Engineer: The target is a plasmid stabilization protein from Cytophagales.

Target sequence: MKIQSHGSFERDLKKLPDAVLDEIEKIYVAIEEAQSLNDLTYSVRKMEGNKKLKAFRLRLGENSDYRIGFYLEGDTVVLSRILNRKDIYKKFPPKK

Starting nanobody, numbered sequentially along the chain: EVQLVESGGGLVQPGGSLRLSCAASGVNSNVYTIGWFRQAPGKGREFVATHSVLISVVRTNYADSVKGRFTISRDNAGNSVYLQMNSLRAEDTAVYYCLFQRLRSPYSPEEYQYWGQGTQVTVSS

Analyst: All structures and outcomes here are computed predictions, with no lab measurement behind them.

Engineer: What does Y107H do in the nanobody's CDR3?

Analyst: It is predicted to bind worse. Y107 only grazes the target's E33, and histidine makes no lasting contact. The binder's L103 gains target V29, but its L54 loses target L13 and E25, and its R59 loses a salt bridge to E25. Why those distant contacts change is unclear.

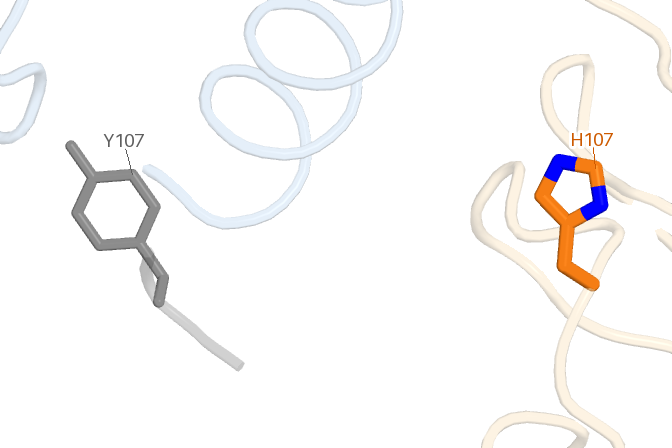
Y107H with the old binder laid onto the new pose, old side chain gray and new orange; target residues, blue elsewhere, are too distant to draw. The close-ups each come from a single predicted structure, whose polar contacts are dashed; a bond that most other predictions lack is treated as absent in the text.

Engineer: How about S56Y in CDR2, with Y107F and S108W in CDR3?

Analyst: Together they are predicted to be severely damaging, leaving no reliable pose. Originally S56 brushes target E10 and K14, Y107 brushes E33, and S108 has no steady partner. Large rings replacing the serines might crowd the interface, but no single mutation can be blamed.

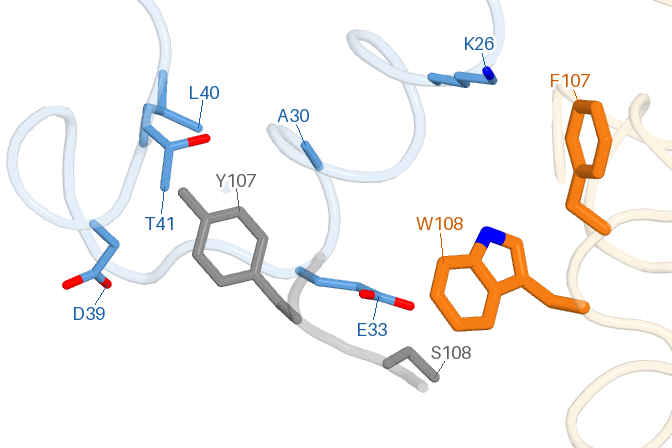
Y107F and S108W laid onto the earlier pose, with target K26, A30, E33 and T41.

Engineer: And L103M, in CDR3?

Analyst: The prediction is worse binding. Leucine rests against E25 on a target helix, whereas methionine only skims E25 and V29, and the binder's R104 now packs against E25. A branched side chain may fit this surface more snugly than a flexible one.

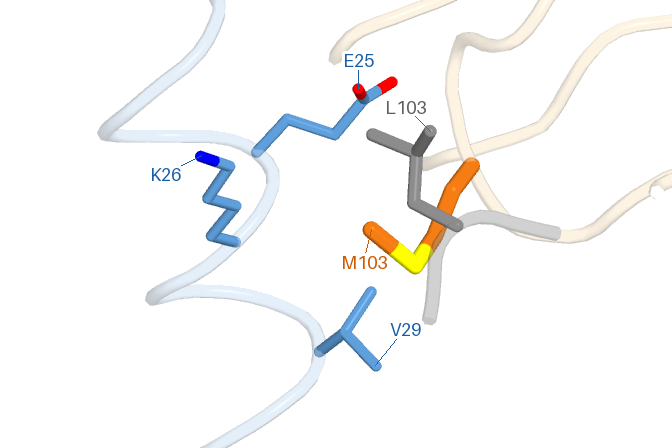
L103M with target E25, K26 and V29.

Engineer: What happens with L54G, R102Y and S108K?

Analyst: That variant is predicted to bind far worse, with no dependable pose. Glycine removes the side chain that covers target L13, L21, I24 and E25, and tyrosine removes the charge that pairs with target E32. Either loss could matter, as could the lysine at the previously unengaged position 108.

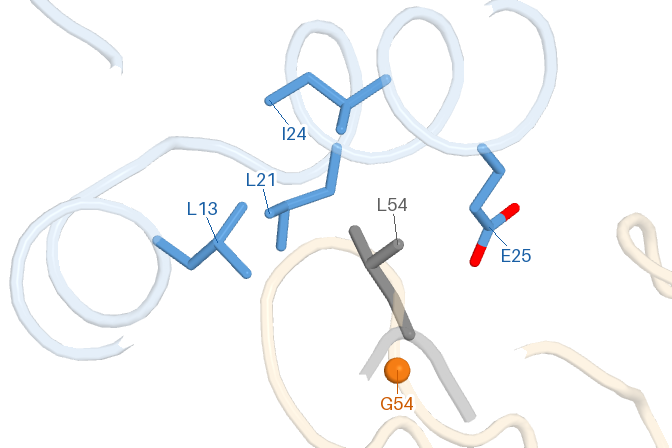
L54G laid onto the earlier pose, with target L13, L21, I24 and E25.

Engineer: What about S108T alone?

Analyst: It is predicted to be tolerated, with no real change. Neither serine nor threonine holds a target contact, though the binder's L103 picks up target V29. The parent sequence keeps serine.

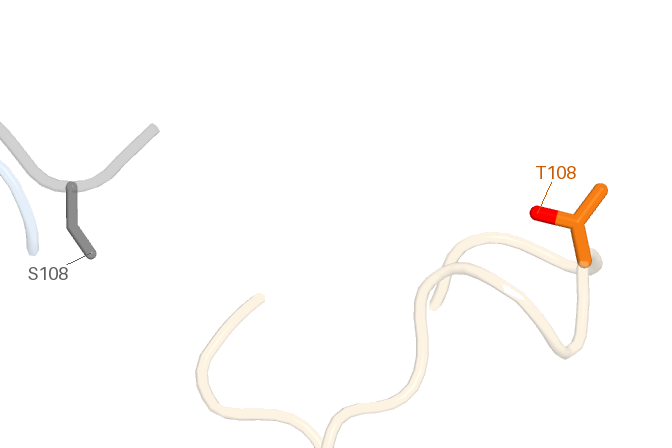
S108T with the old binder laid onto the new pose and no target residue near enough to draw.

Engineer: What does L54V do in CDR2?

Analyst: Predicted binding stays about level, so it is not adopted. Valine keeps target E25 but gives up L13, L21 and I24. Meanwhile the binder's S56 gains a hydrogen bond to the target's E10 backbone, and its L103 meets target K26. These may offset the shorter reach.

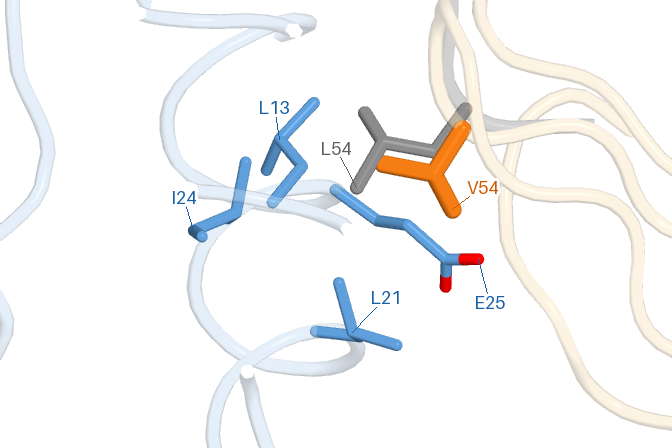
L54V with target L13, L21, I24 and E25.

Engineer: And R59D, also in CDR2?

Analyst: It is predicted to be highly damaging, and no credible pose emerges. The arginine forms salt bridges with target D18, D22 and E25, hydrogen bonds to the D18 backbone, and lies against L21. Aspartate would bring a negative charge to this acidic patch, so repulsion probably compounds the lost contacts.

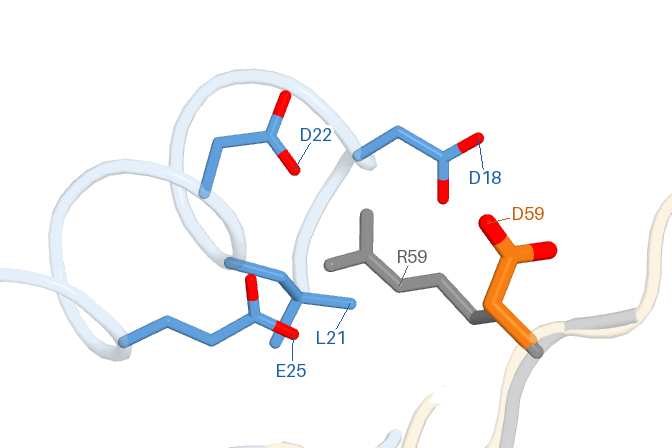
R59D laid onto the earlier pose, with target D18, L21, D22 and E25.

Engineer: How does R59K fare alongside P106T and Y107G?

Analyst: The combination is predicted to bind worse. Of the arginine's target partners, lysine retains only D18, through packing and a salt bridge. Position 106 stays unengaged, and glycine drops the light touch on target E33. The binder's L54 loses target L13 and E25, while its R104 gains E25. The mutations' separate effects are unresolved.

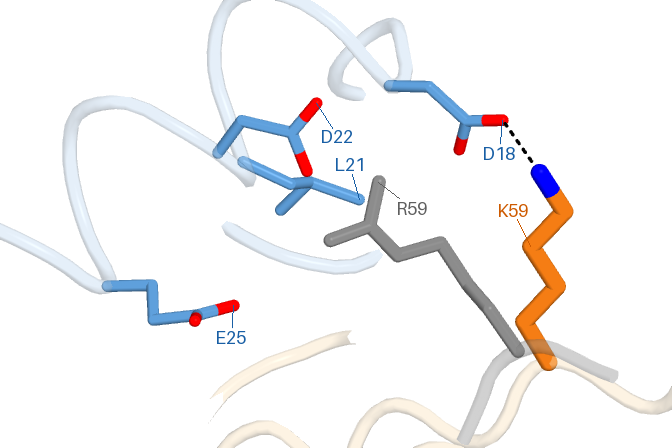
R59K in the combined variant, with target D18, L21, D22 and E25.

Engineer: And R59K by itself?

Analyst: Binding is predicted to be far worse. This time lysine bridges only to target D22. Positive charge alone seems insufficient: arginine's broad guanidinium group can span several acidic residues in a way lysine's amine cannot easily match. The contacts don't explain why the previous combination suffers less.

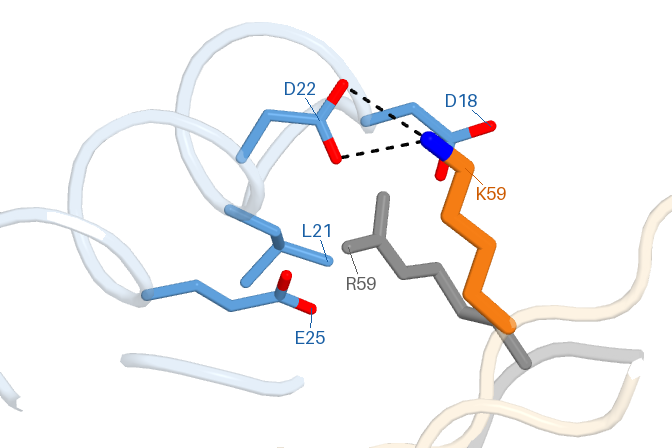
R59K alone, with target D18, L21, D22 and E25.

Engineer: What about V57T in CDR2?

Analyst: That one is predicted to be damaging. Valine packs against target L13 and K14, while threonine makes only glancing contact with them and L21, although the binder's L103 gains target V29. The shapes are similar, so the likely cost is putting a hydroxyl against nonpolar surface.

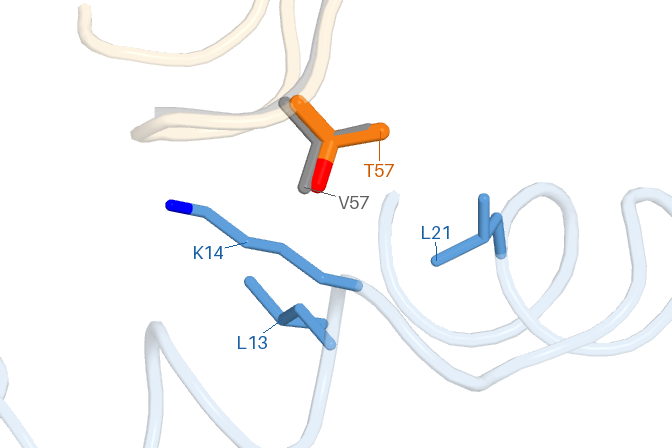
V57T with target L13, K14 and L21.

Engineer: And its neighbour, with S56N?

Analyst: The prediction is neutral. Serine only brushes target E10 and K14, whereas asparagine packs against E10 and hydrogen bonds to its backbone. The new bond may merely repay the cost of shedding water. Serine stays.

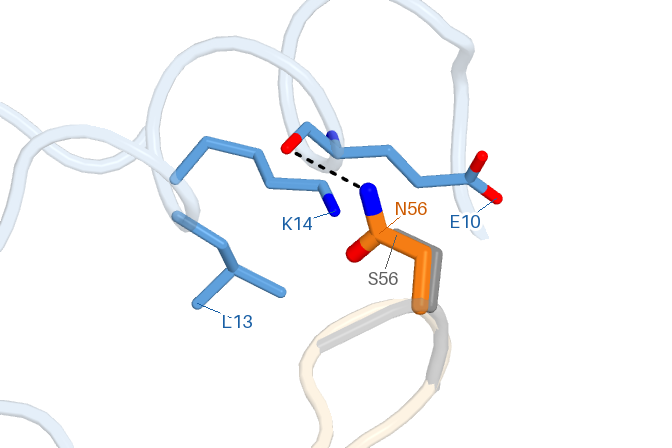
S56N with target E10, L13 and K14.

Engineer: What comes of V53A, L54M and S56T together in CDR2?

Analyst: They are predicted to bind much worse. Position 53 still grazes target E25, and 56 still grazes E10 and K14. Methionine keeps target L21, I24 and E25 but misses L13, and the binder's N30 loses its hydrogen bond to target Y28. These modest changes don't readily explain so large a drop.

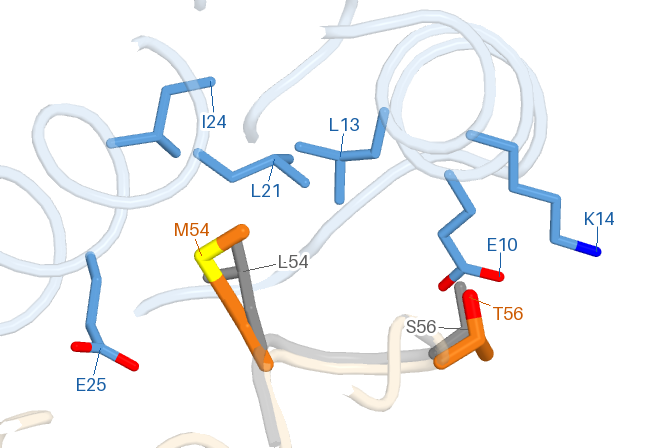
L54M and S56T with target E10, L13, K14, L21, I24 and E25.

Engineer: What does N30R do in CDR1?

Analyst: It is predicted to be advantageous, and becomes the parent sequence. Asparagine packs against and hydrogen bonds to target Y28. Arginine instead reaches S5 on a target strand with a hydrogen bond and E10 with a salt bridge, so length and charge probably both help. Elsewhere, binder S29 hydrogen bonds to target E32, binder S56 to the E10 backbone, and binder L103 packs against K26.

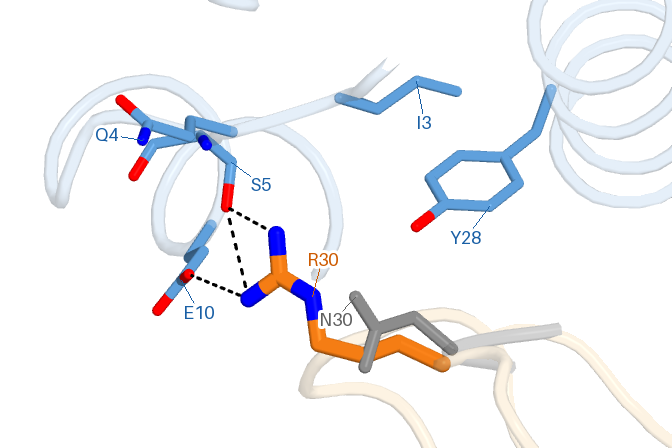
N30R with target S5, E10 and Y28.

Engineer: On that parent sequence, what about R30I, S56G and L103Y?

Analyst: Worse binding is predicted. Isoleucine trades target S5 and E10 for packing on Y28, and glycine loses the bond to E10's backbone. Tyrosine shifts from target E25 and K26 to Y28 and V29, and hydrogen bonds to E32. Binder R104 gains a salt bridge to target E25, but binder S29, L54 and I55 lose E32, L13 and E10 respectively. The weakened hold around E10 may contribute, though no mutation is isolated.

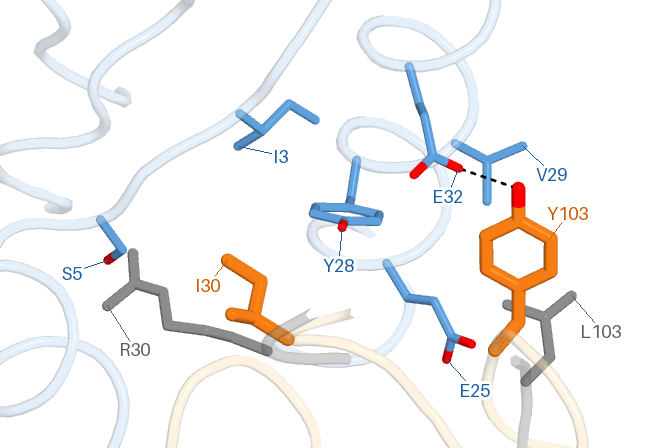
L103Y and R30I with the old binder laid onto the new pose, showing target S5, E25, Y28, V29 and E32.

Engineer: And R102Y alone, in CDR3?

Analyst: It is predicted to be damaging. Arginine packs against target V29 and pairs with E32, while tyrosine holds neither. Binder S29 also loses target E32, L103 loses K26, and R104 loses its salt bridge to D22. The charge pair plausibly steadies the surrounding loops.

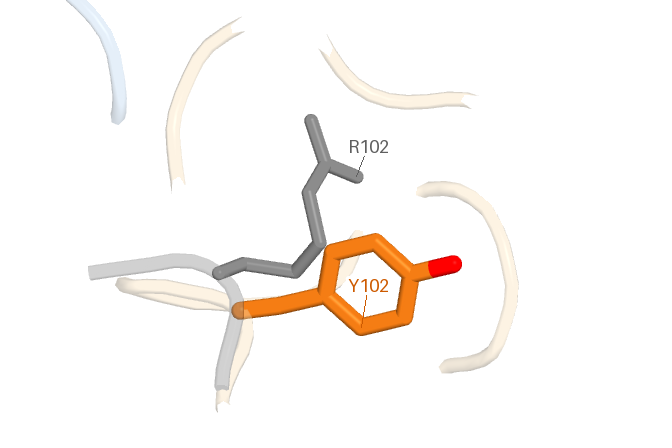
R102Y with the old binder laid onto the new pose and no target residue within drawing range.

Engineer: How do I55A, R102K and R104Y fare?

Analyst: They are predicted to bind far worse, without a trustworthy pose. In the parent sequence, I55 nestles among target F9, E10, L13 and Y28, a largely hydrophobic site that alanine would probably underfill. Lysine may not reproduce R102's hold on target V29 and E32, and tyrosine cannot form R104's salt bridge to D22. Any of these could contribute.

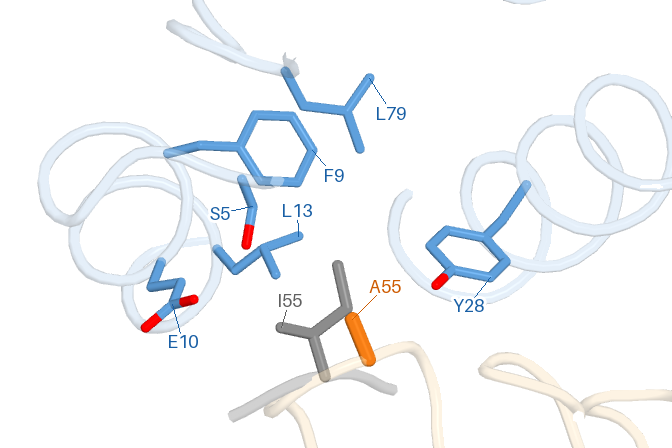
I55A laid onto the earlier pose, with target F9, E10, L13 and Y28.

Engineer: What about V53K, R59F and R104H?

Analyst: The set is predicted to be severely damaging, and the pose is uncertain. V53 only skims target E25, but both replaced arginines engage the target's acidic patch. Phenylalanine cannot form R59's salt bridges, and histidine is mostly uncharged. That fits the earlier results at 59, without isolating the cause.

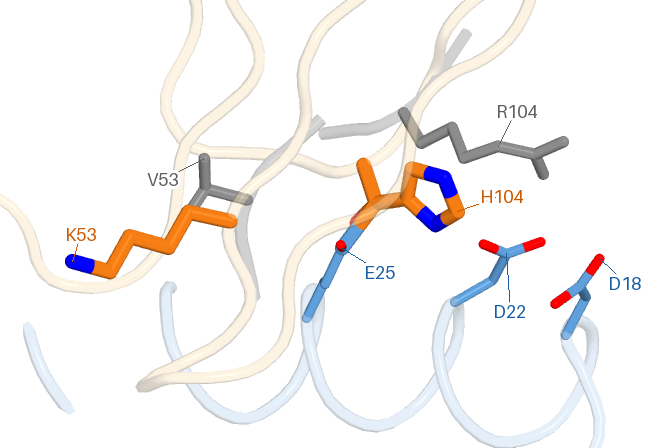
R104H and V53K with target D18, D22 and E25.

Engineer: And N28T in CDR1, with L54V and R104K?

Analyst: This combination is predicted to bind better and is carried forward. Position 28 has no steady contact before or after. Valine keeps only target I24, and lysine exchanges position 104's D22 salt bridge and backbone bond to E25 for light contact with V29 and E33. Binder V57 gains target L21, and binder P106 gains K26 and A30, while R59 loses its bridge to E25 and R102 its packing on V29. The loops may settle more favorably, but no mutation earns individual credit; L54V alone is neutral in the starting design.

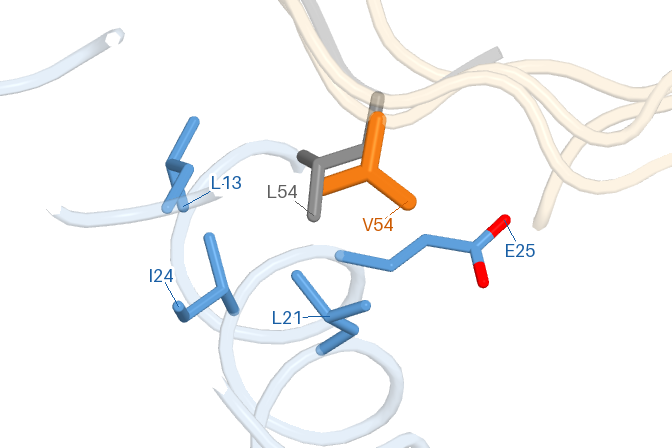
L54V in the combined variant, with target L13, L21, I24 and E25.

Engineer: Which design comes out best?

Analyst: The one carrying N28T, N30R, L54V and R104K. It is predicted to bind far better than the start, with a confidently modelled interface.

Final sequence: EVQLVESGGGLVQPGGSLRLSCAASGVTSRVYTIGWFRQAPGKGREFVATHSVVISVVRTNYADSVKGRFTISRDNAGNSVYLQMNSLRAEDTAVYYCLFQRLKSPYSPEEYQYWGQGTQVTVSS

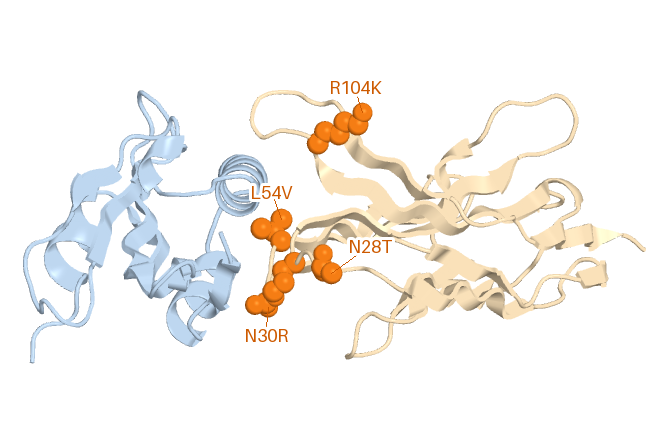
The final complex, target pale blue and binder pale orange, with side chains that differ from the start as orange spheres.

Engineer: What does this target want from a binder?

Analyst: The predictions favor arginines at the acidic sites around a nonpolar centre. Binder R59 pairs with target D18 and D22, R102 with E32, and R30 with E10 while also reaching S5 and Y28. Single mutations support arginine at each.

In the centre, they favor branched hydrophobic side chains: binder V57 against target L13, K14 and L21, L103 against E25 and K26, and leucine or valine at 54. Binder I55 and V31 both pack against target Y28, though neither is tested alone.

At the edges, binder S29 and S56 hydrogen bond to target E32 and the E10 backbone, P106 rests on K26 and A30, and Y107 bonds to T41 in a target loop. Asparagine at 56 and threonine at 108 appear tolerated.

The predictions disfavor aspartate or lysine at 59, threonine at 57, tyrosine at 102, methionine at 103 and histidine at 107.